Substitutions in a minibinder against DNA gyrase

The target is bacterial DNA gyrase, possibly a single domain of it.

Target sequence: MSEDRKNVYVTLHKDFVRTDIEYADRATGETRTFNSVTLPKGTVIDGTDVGYYQFSPLFVNPSRFKGEGYRDIPLLANREVRLSKTVLDNQGKPVMGEDGKPMRDTVYAMPAQIKGALDEARSRYLQAQAKTRDERTLAQRASDARSGASELANEHAPFDSRNR

Starting binder sequence: NDYEKKYSREEIREMEDDARFLVEMARRNNPGKGYSDEEIFLLVKDELLKHYPGKDSPAFLALIKSAIRKALRQ

Here is the predicted structure of the unmutated complex.
């Protein structure tokens, strides 16, 4: 009896995905990389819009079925994904915590929840596409993804880890 | 195998399945990313350990390493 697929693929346009973002391992000085995915506005999980929240997948693959402009993000189905977002003030600037680092809001979700929320958000987006604002929103989301990647780099440069 | 005494068959199978998936994805992460088997081993080990913070017993590490090596042979 087959081990059913325990794994989930999330497919997103490349504008929501940055790959090979460099950071320096604090313990070794070694250059390392990570990937960053930003969830689109309208991605609803448990009644909360987690648009602009980010996660850091190990792998980002070319999309098998959606063509050149899309990425497939494989996730282990039984492992939570940490979604986080930089907290911004009313001028769009990071709110700084007491430690001098930008504050992050965090949500945990299973891959199936993320995939389902994205599928539903895509359905709503297609229904609303006659209003032409989505192209400007997409460009803004790509800009936000680039801004948020430095915060994920800070999270991946642990002070004491040799292999992380 | 010391880990076979400490972990159920289902726990071992789950680790092996997760390792197989991650190895397959590492091998398909092209173009531009021709990972060697050594690079895949380290990447997958780090990813699996991320889900088990504080777990570093010899039996646990042996389980993870065995699962990854098994996946790489396939």
């Amino acid at each position: 009896m087959s081990e059913d697929r325990k794994n989930v693929y999330v497919t997103l346009h490349k504008d929501f995905v940055r790959t090979d973002i460099e950071y320096a391992d604090r313990a070794t000085g070694e250059t390392r990389t990570f990937n960053s995915v930003t969830l689109p506005k309208g991605t609803v999980i448990d009644g909360t819009d987690v648009g602009y929240y980010q996660f850091s997948p190990l792998f980002v693959n070319p999309s098998r079925f959606k063509g050149e402009g899309y990425r497939d993000i494989p996730l282990l189905a039984n492992r939570e994904v940490r979604l986080s977002k930089t907290v911004l003030d009313n001028q769009g600037k990071p709110v700084m915590g007491e430690d001098g680092k930008p504050m992050r809001d965090t949500v945990y979700a299973m891959p199936a929840q993320i995939k389902g929320a994205l599928d539903e958000a895509r359905s709503r987006y297609l229904q609303a596409q006659a209003k032409t604002r989505d192209e400007r929103t997409l460009a803004q989301r790509a800009s936000d993804a680039r801004s948020g990647a430095s915060e994920l780099a800070n999270e991946h440069a642990p002070f004491d880890s040799r292999n992380r | 195998n010391d880990y076979e005494k400490k972990y159920s068959r289902e726990e071992i199978r789950e680790m092996e399945d997760d390792a197989r998936f991650l190895v397959e994805m590492a091998r398909r992460n092209n173009p531009g990313k021709g990972y060697s088997d050594e690079e895949i081993f380290l990447l997958v080990k780090d990813e699996l350990l991320k889900h088990y913070p504080g777990k570093d017993s010899p039996a646990f590490l042996a389980l993870i390493k065995s699962a990854i090596r098994k996946a790489l042979r396939q």

Every structure and every effect on binding described here comes from computation, not from an experiment.

The first trial makes the substitution L22P in the starting binder, and the predicted result is a large setback. L22 sits in the binder's first helix, against target F59 and L76. With proline there, the binder cannot be placed on the target with confidence. Proline lacks the backbone hydrogen that a helix needs, so it probably distorts the helix as well as removing a hydrophobic contact. The starting design remains the running best.

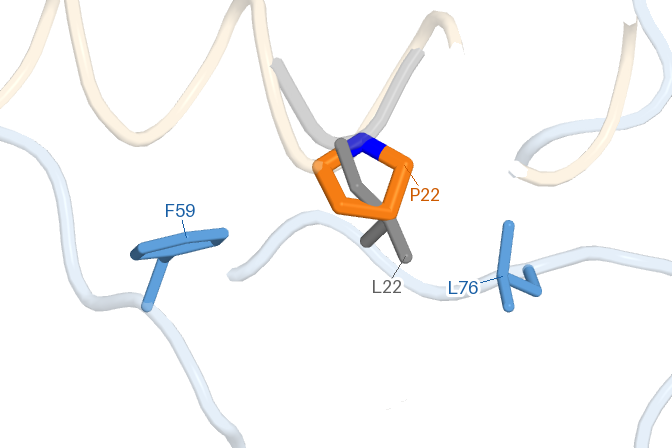
L22P is laid onto the earlier pose beside target F59 and L76, with the old side chain gray, the new one orange and target residues blue. Each close-up shows one of several predicted models, with close polar atoms joined by dashes; the text follows the consensus of the predictions, so the two can differ.

If R13G, L22F and N30D were made together, binding would probably be compromised. Binder R13 has no stable contact and N30 only grazes target P62, whereas L22 lies in the interface. Again no reliable pose emerges. Phenylalanine may be too bulky, or glycine may loosen the helix, but this trial cannot separate the causes.

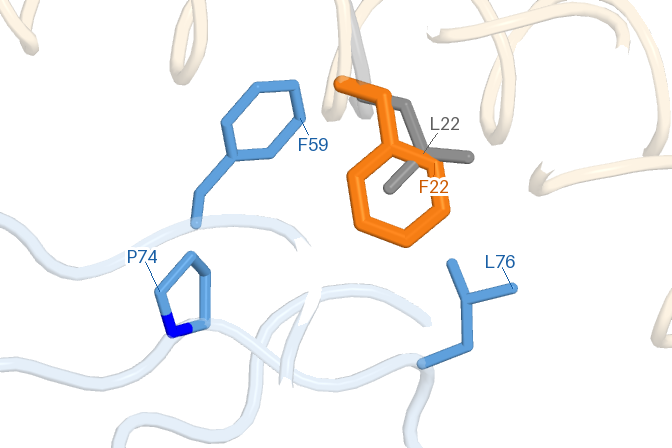
L22F is shown with target F59, P74 and L76.

With M25N, predicted binding improves greatly. Methionine in the first helix rests against target Y9, F59 and P74. Asparagine still touches Y9 and P74, and adds hydrogen bonds to target Y9 and N61. Nearby, binder R28 gains a hydrogen bond to the backbone of target P62, while binder E14 trades its salt bridge with target R79 for contact with R5. The likely lesson is that a largely hydrophobic site can also offer polar partners, which a short amide can satisfy. This design becomes the running best.

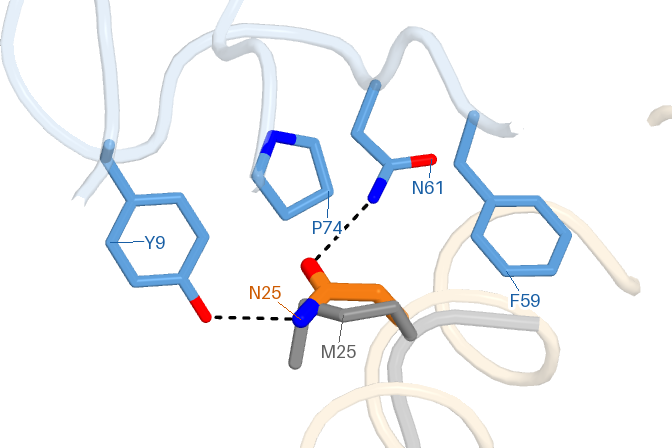
M25N is shown with target Y9, F59, N61 and P74.

For F21Y, the prediction is a large setback. Binder F21 nestles among target N7, Y9, P74, L75 and L76, but the tyrosine variant has no dependable pose. The only addition is a hydroxyl, which suggests that the site has no room or no partner for it.

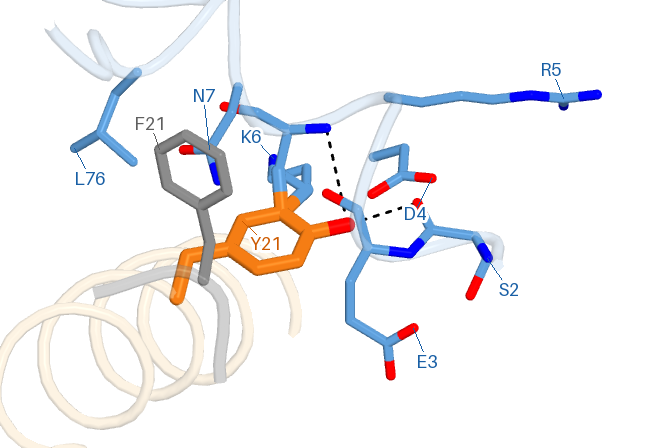
F21Y is shown with target S2 through N7 and L76.

If R28W, N29V and E47L were combined, binding would probably be severely compromised. W28 keeps the hydrogen bond to target P62 but lacks arginine's salt bridge with target D72. In the binder's loop, V29 loses asparagine's hydrogen bond to the backbone of target V60. In the second helix, L47 touches target F59 as well as L58. The polar losses may outweigh the added packing, though no single substitution can be blamed.

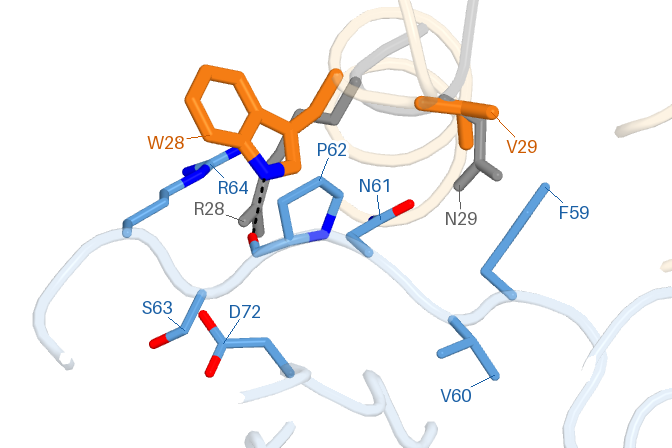
R28W and N29V are shown with target F59 through R64 and D72.

With D18Y, F21S and H51Y, modelled binding suffers badly. Binder D18 had touched target L76, F21 had filled its site beside it, and H51 had leaned on target R79. The binder now takes a different pose in which none of the new residues holds a contact. Losing the phenyl ring is a plausible cause, but it is not isolated here.

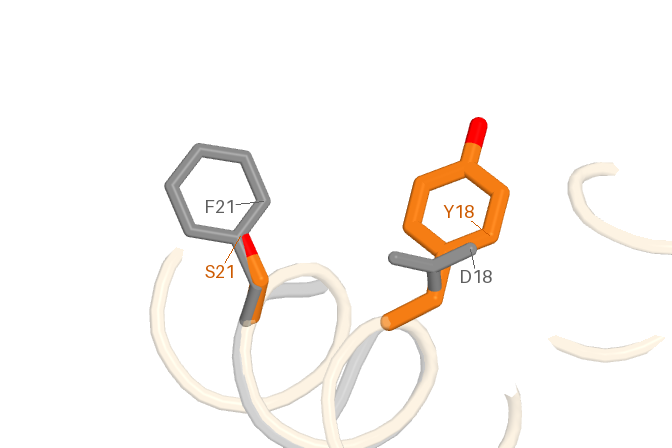
F21S and D18Y are shown with the old binder laid onto the new pose and no target residue close enough to draw.

The combination of P31K, G32F and P53R is a predicted improvement. None of the original loop residues has a lasting contact. Now K31 hydrogen-bonds to target T33, F32 lies against target L58 and F59, and R53 sits near the like charge of target R79. Binder N25 and L43 also gain contact with F59, although binder K33 loses its salt bridge with target D20. Fuller coverage of the hydrophobic patch plausibly outweighs the costs. All three substitutions join M25N in the running best.

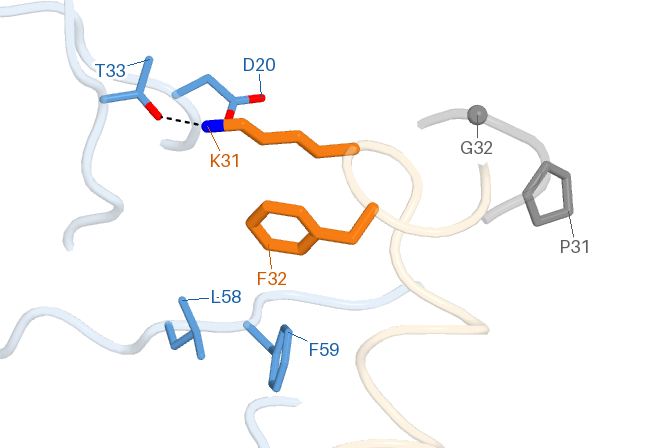
P31K and G32F are shown with target D20, T33, L58 and F59, with the old binder laid onto the new pose.

If F21W, N25L and N29W were introduced, binding would probably be much weaker. W21 touches the same target residues as phenylalanine. However, L25 gives up the hydrogen bonds to target Y9 and N61, W29 gives up those to target V60 and N61, and the pose shifts. Hydrophobic bulk appears to be a poor replacement for this polar network, although the larger ring at position 21 may contribute.

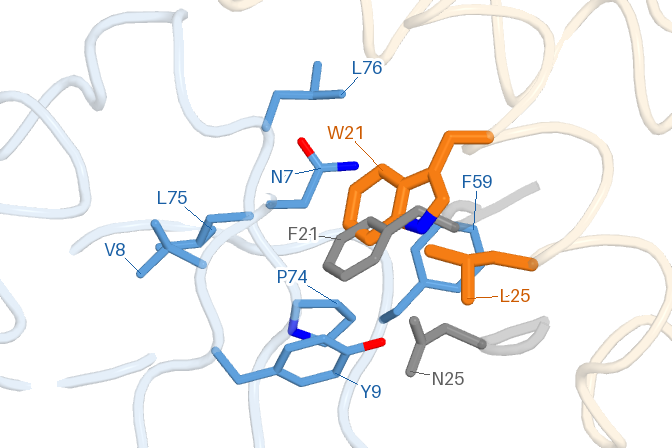
F21W and N25L are shown with target N7, V8, Y9, F59, P74, L75 and L76.

As for D17E, predicted binding is essentially unaffected. Either acid at this first-helix position only brushes target N7, so the extra length finds no new partner. The running best keeps D17.

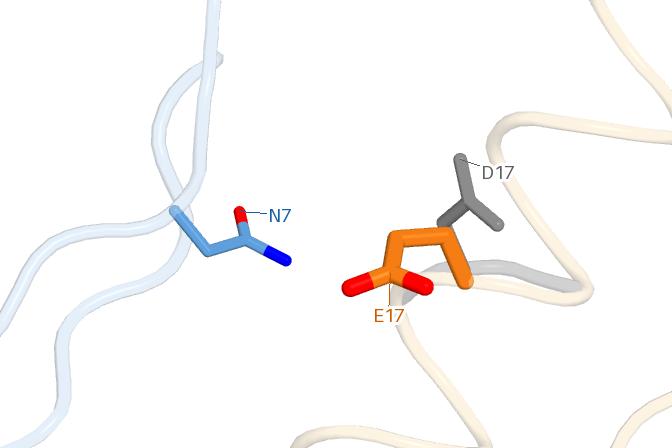
D17E is shown with target N7.

F32E is a predicted setback. Phenylalanine covers target L58 and F59, whereas glutamate holds no contact. Binder N29 also loses its packing against F59, and binder K31 its hydrogen bond to target T33. Salt bridges return elsewhere but apparently do not compensate. Because it changes just one residue, this trial supports a contribution from F32 itself, probably through shielding of nonpolar surface.

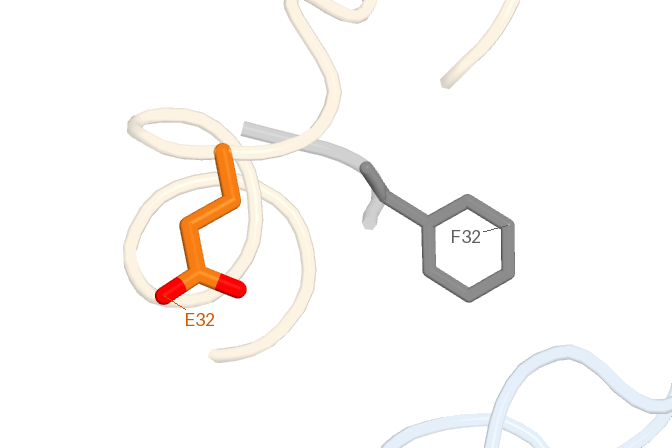
F32E is shown with the old binder laid onto the new pose and no target residue in drawing range.

If L43A, E47L and R53E were made, binding would probably be compromised. L43 in the second helix reaches target L58 and F59, while the shorter alanine does not. L47 adds contact with F59, and E53 removes the like charge near target R79 but scarcely touches it. These apparent gains may fail to make up for the missing leucine.

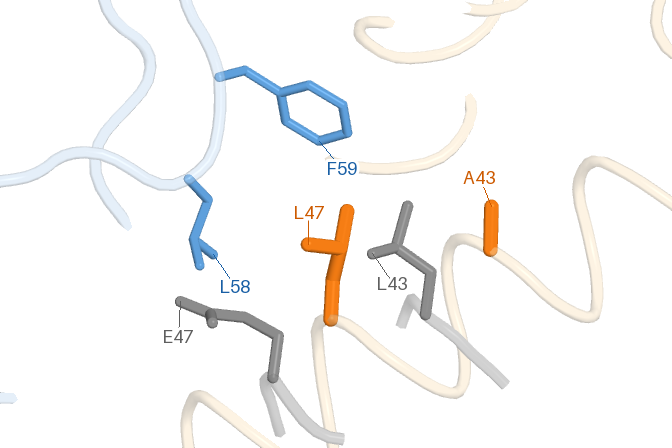
E47L and L43A are shown with target L58 and F59.

With L42R, computed binding stays about the same. Neither side chain at this second-helix position engages the target. The salt bridge from binder E14 to target R5 and the hydrogen bond from binder Y52 to target N78 both disappear, suggesting that neither is essential. The substitution is not carried forward.

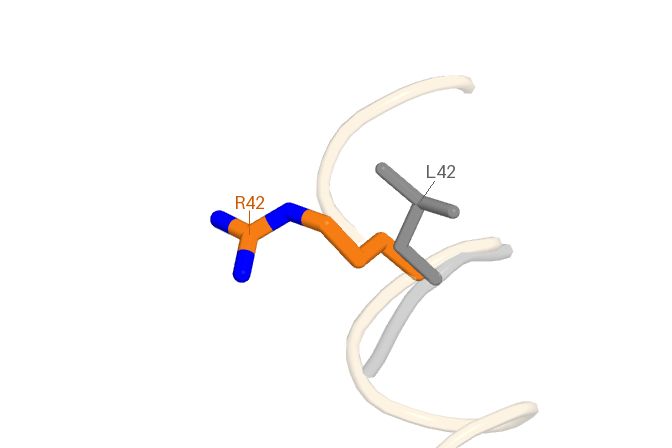
L42R is shown with no target residue near enough to draw.

Together, N25Y, F32M and Y52L amount to a predicted setback. Y25 still hydrogen-bonds to target N61 but loses Y9, M32 retains target F59 but loses L58, and L52 drops the hydrogen bond to target N78. The pose shifts, perhaps to accommodate the large ring at position 25, though any of the three could be responsible.

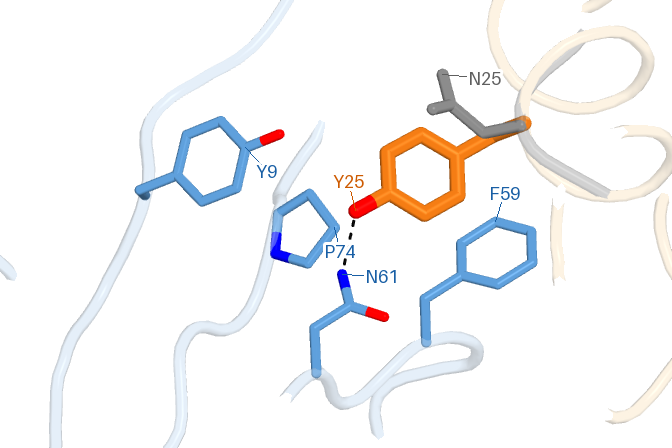
N25Y is shown with target Y9, F59, N61 and P74, with the old binder laid onto the new pose.

If L43D were made, binding would probably be greatly compromised. Aspartate loses leucine's contacts with target L58 and F59, as alanine did, and this time no other substitution clouds the result. A short, charged side chain is costly to bury and is also a poor helix former, either of which could explain the size of the loss.

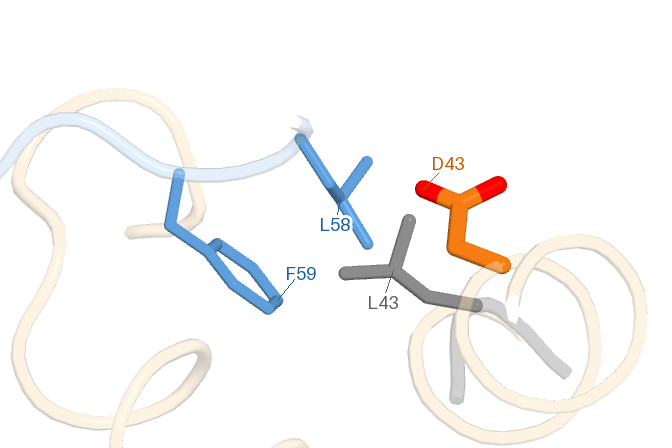
L43D is shown with target L58 and F59.

In the case of K50Q, predicted binding hardly changes. Lysine in the second helix only skims target R79, while the glutamine variant makes a backbone hydrogen bond with it and loses the salt bridge between binder E14 and target R5. A new hydrogen bond need not mean a net gain, and the running best keeps K50.

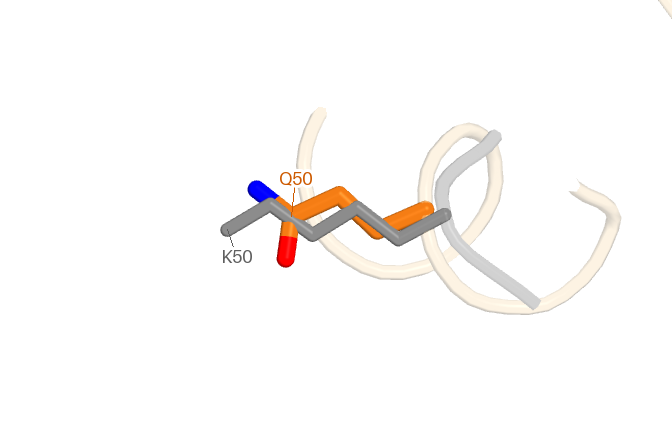
K50Q is shown with no target residue drawn.

L22M is predicted to be a neutral change. Methionine meets target F59 and L76 just as leucine does. Set beside the proline and phenylalanine trials, this suggests that the position suits a helix-friendly hydrophobic side chain of moderate size. The running best keeps L22.

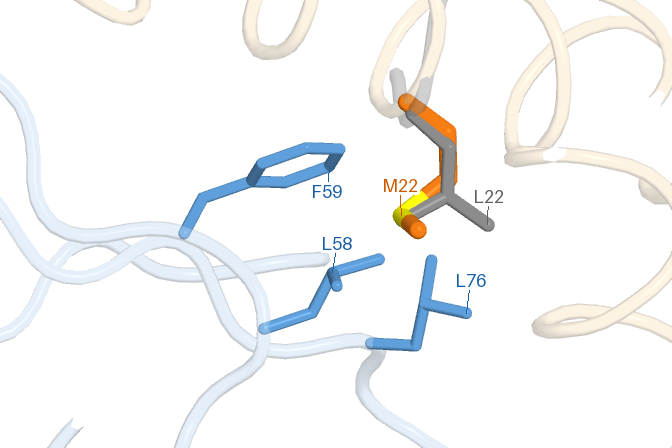
L22M is shown with target L58, F59 and L76.

If E14K, K31Y and R53E were combined, binding would probably be weakened. Reversing the charge at binder position 14 removes the salt bridge with target R5, and Y31 loses the hydrogen bond to target T33. E53 does form a salt bridge with target R79, but binder N25, F32 and L43 all lose contact with target F59. Since the R5 bridge also vanishes in neutral trials, uncovering F59 seems the likelier explanation.

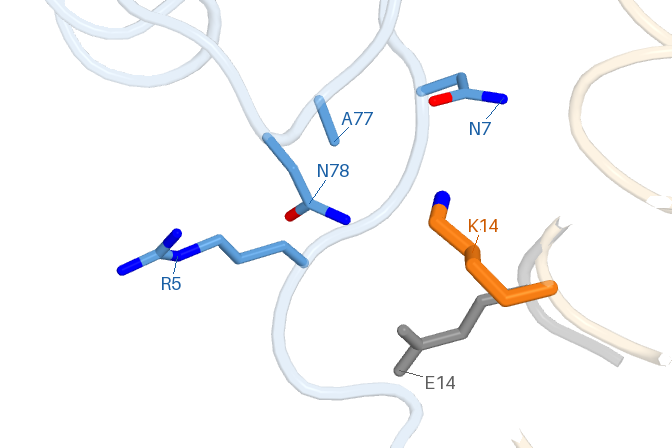
E14K is shown with target R5, N7, A77 and N78.

The best design overall carries M25N, P31K, G32F and P53R. It is predicted to bind far better than the start, with a confidently modelled interface.

Final binder sequence: NDYEKKYSREEIREMEDDARFLVENARRNNKFKGYSDEEIFLLVKDELLKHYRGKDSPAFLALIKSAIRKALRQ

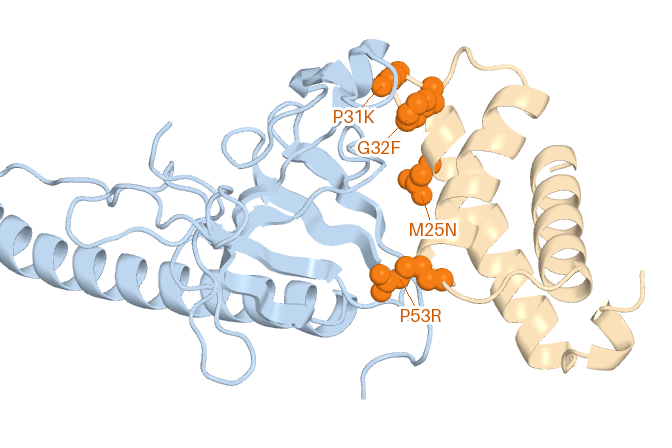
The whole final complex is shown with the target pale blue, the binder pale orange and the side chains that differ from the start as orange spheres.

The predictions favor a binder that covers two hydrophobic areas and satisfies the polar groups beside them. Phenylalanine at binder position 21 fills the site around target Y9, P74 and L76, and leucine or methionine at 22 bridges from there to target F59. Binder F32 and L43 cover target L58 and F59. Alongside, asparagine at 25 hydrogen-bonds to target Y9 and N61. Asparagine at 29 extends that network to target V60 and lysine at 31 reaches target T33, though neither is tested alone.

The predictions disfavor proline at binder position 22, a hydroxyl on the ring at 21 and acids at 32 or 43. Less certainly, they also disfavor replacing N25 or N29 with hydrophobic or bulky residues. Positions 17, 42 and 50 tolerate the substitutions tried, and extra salt bridges at the rim do not appear to repay lost packing around target F59.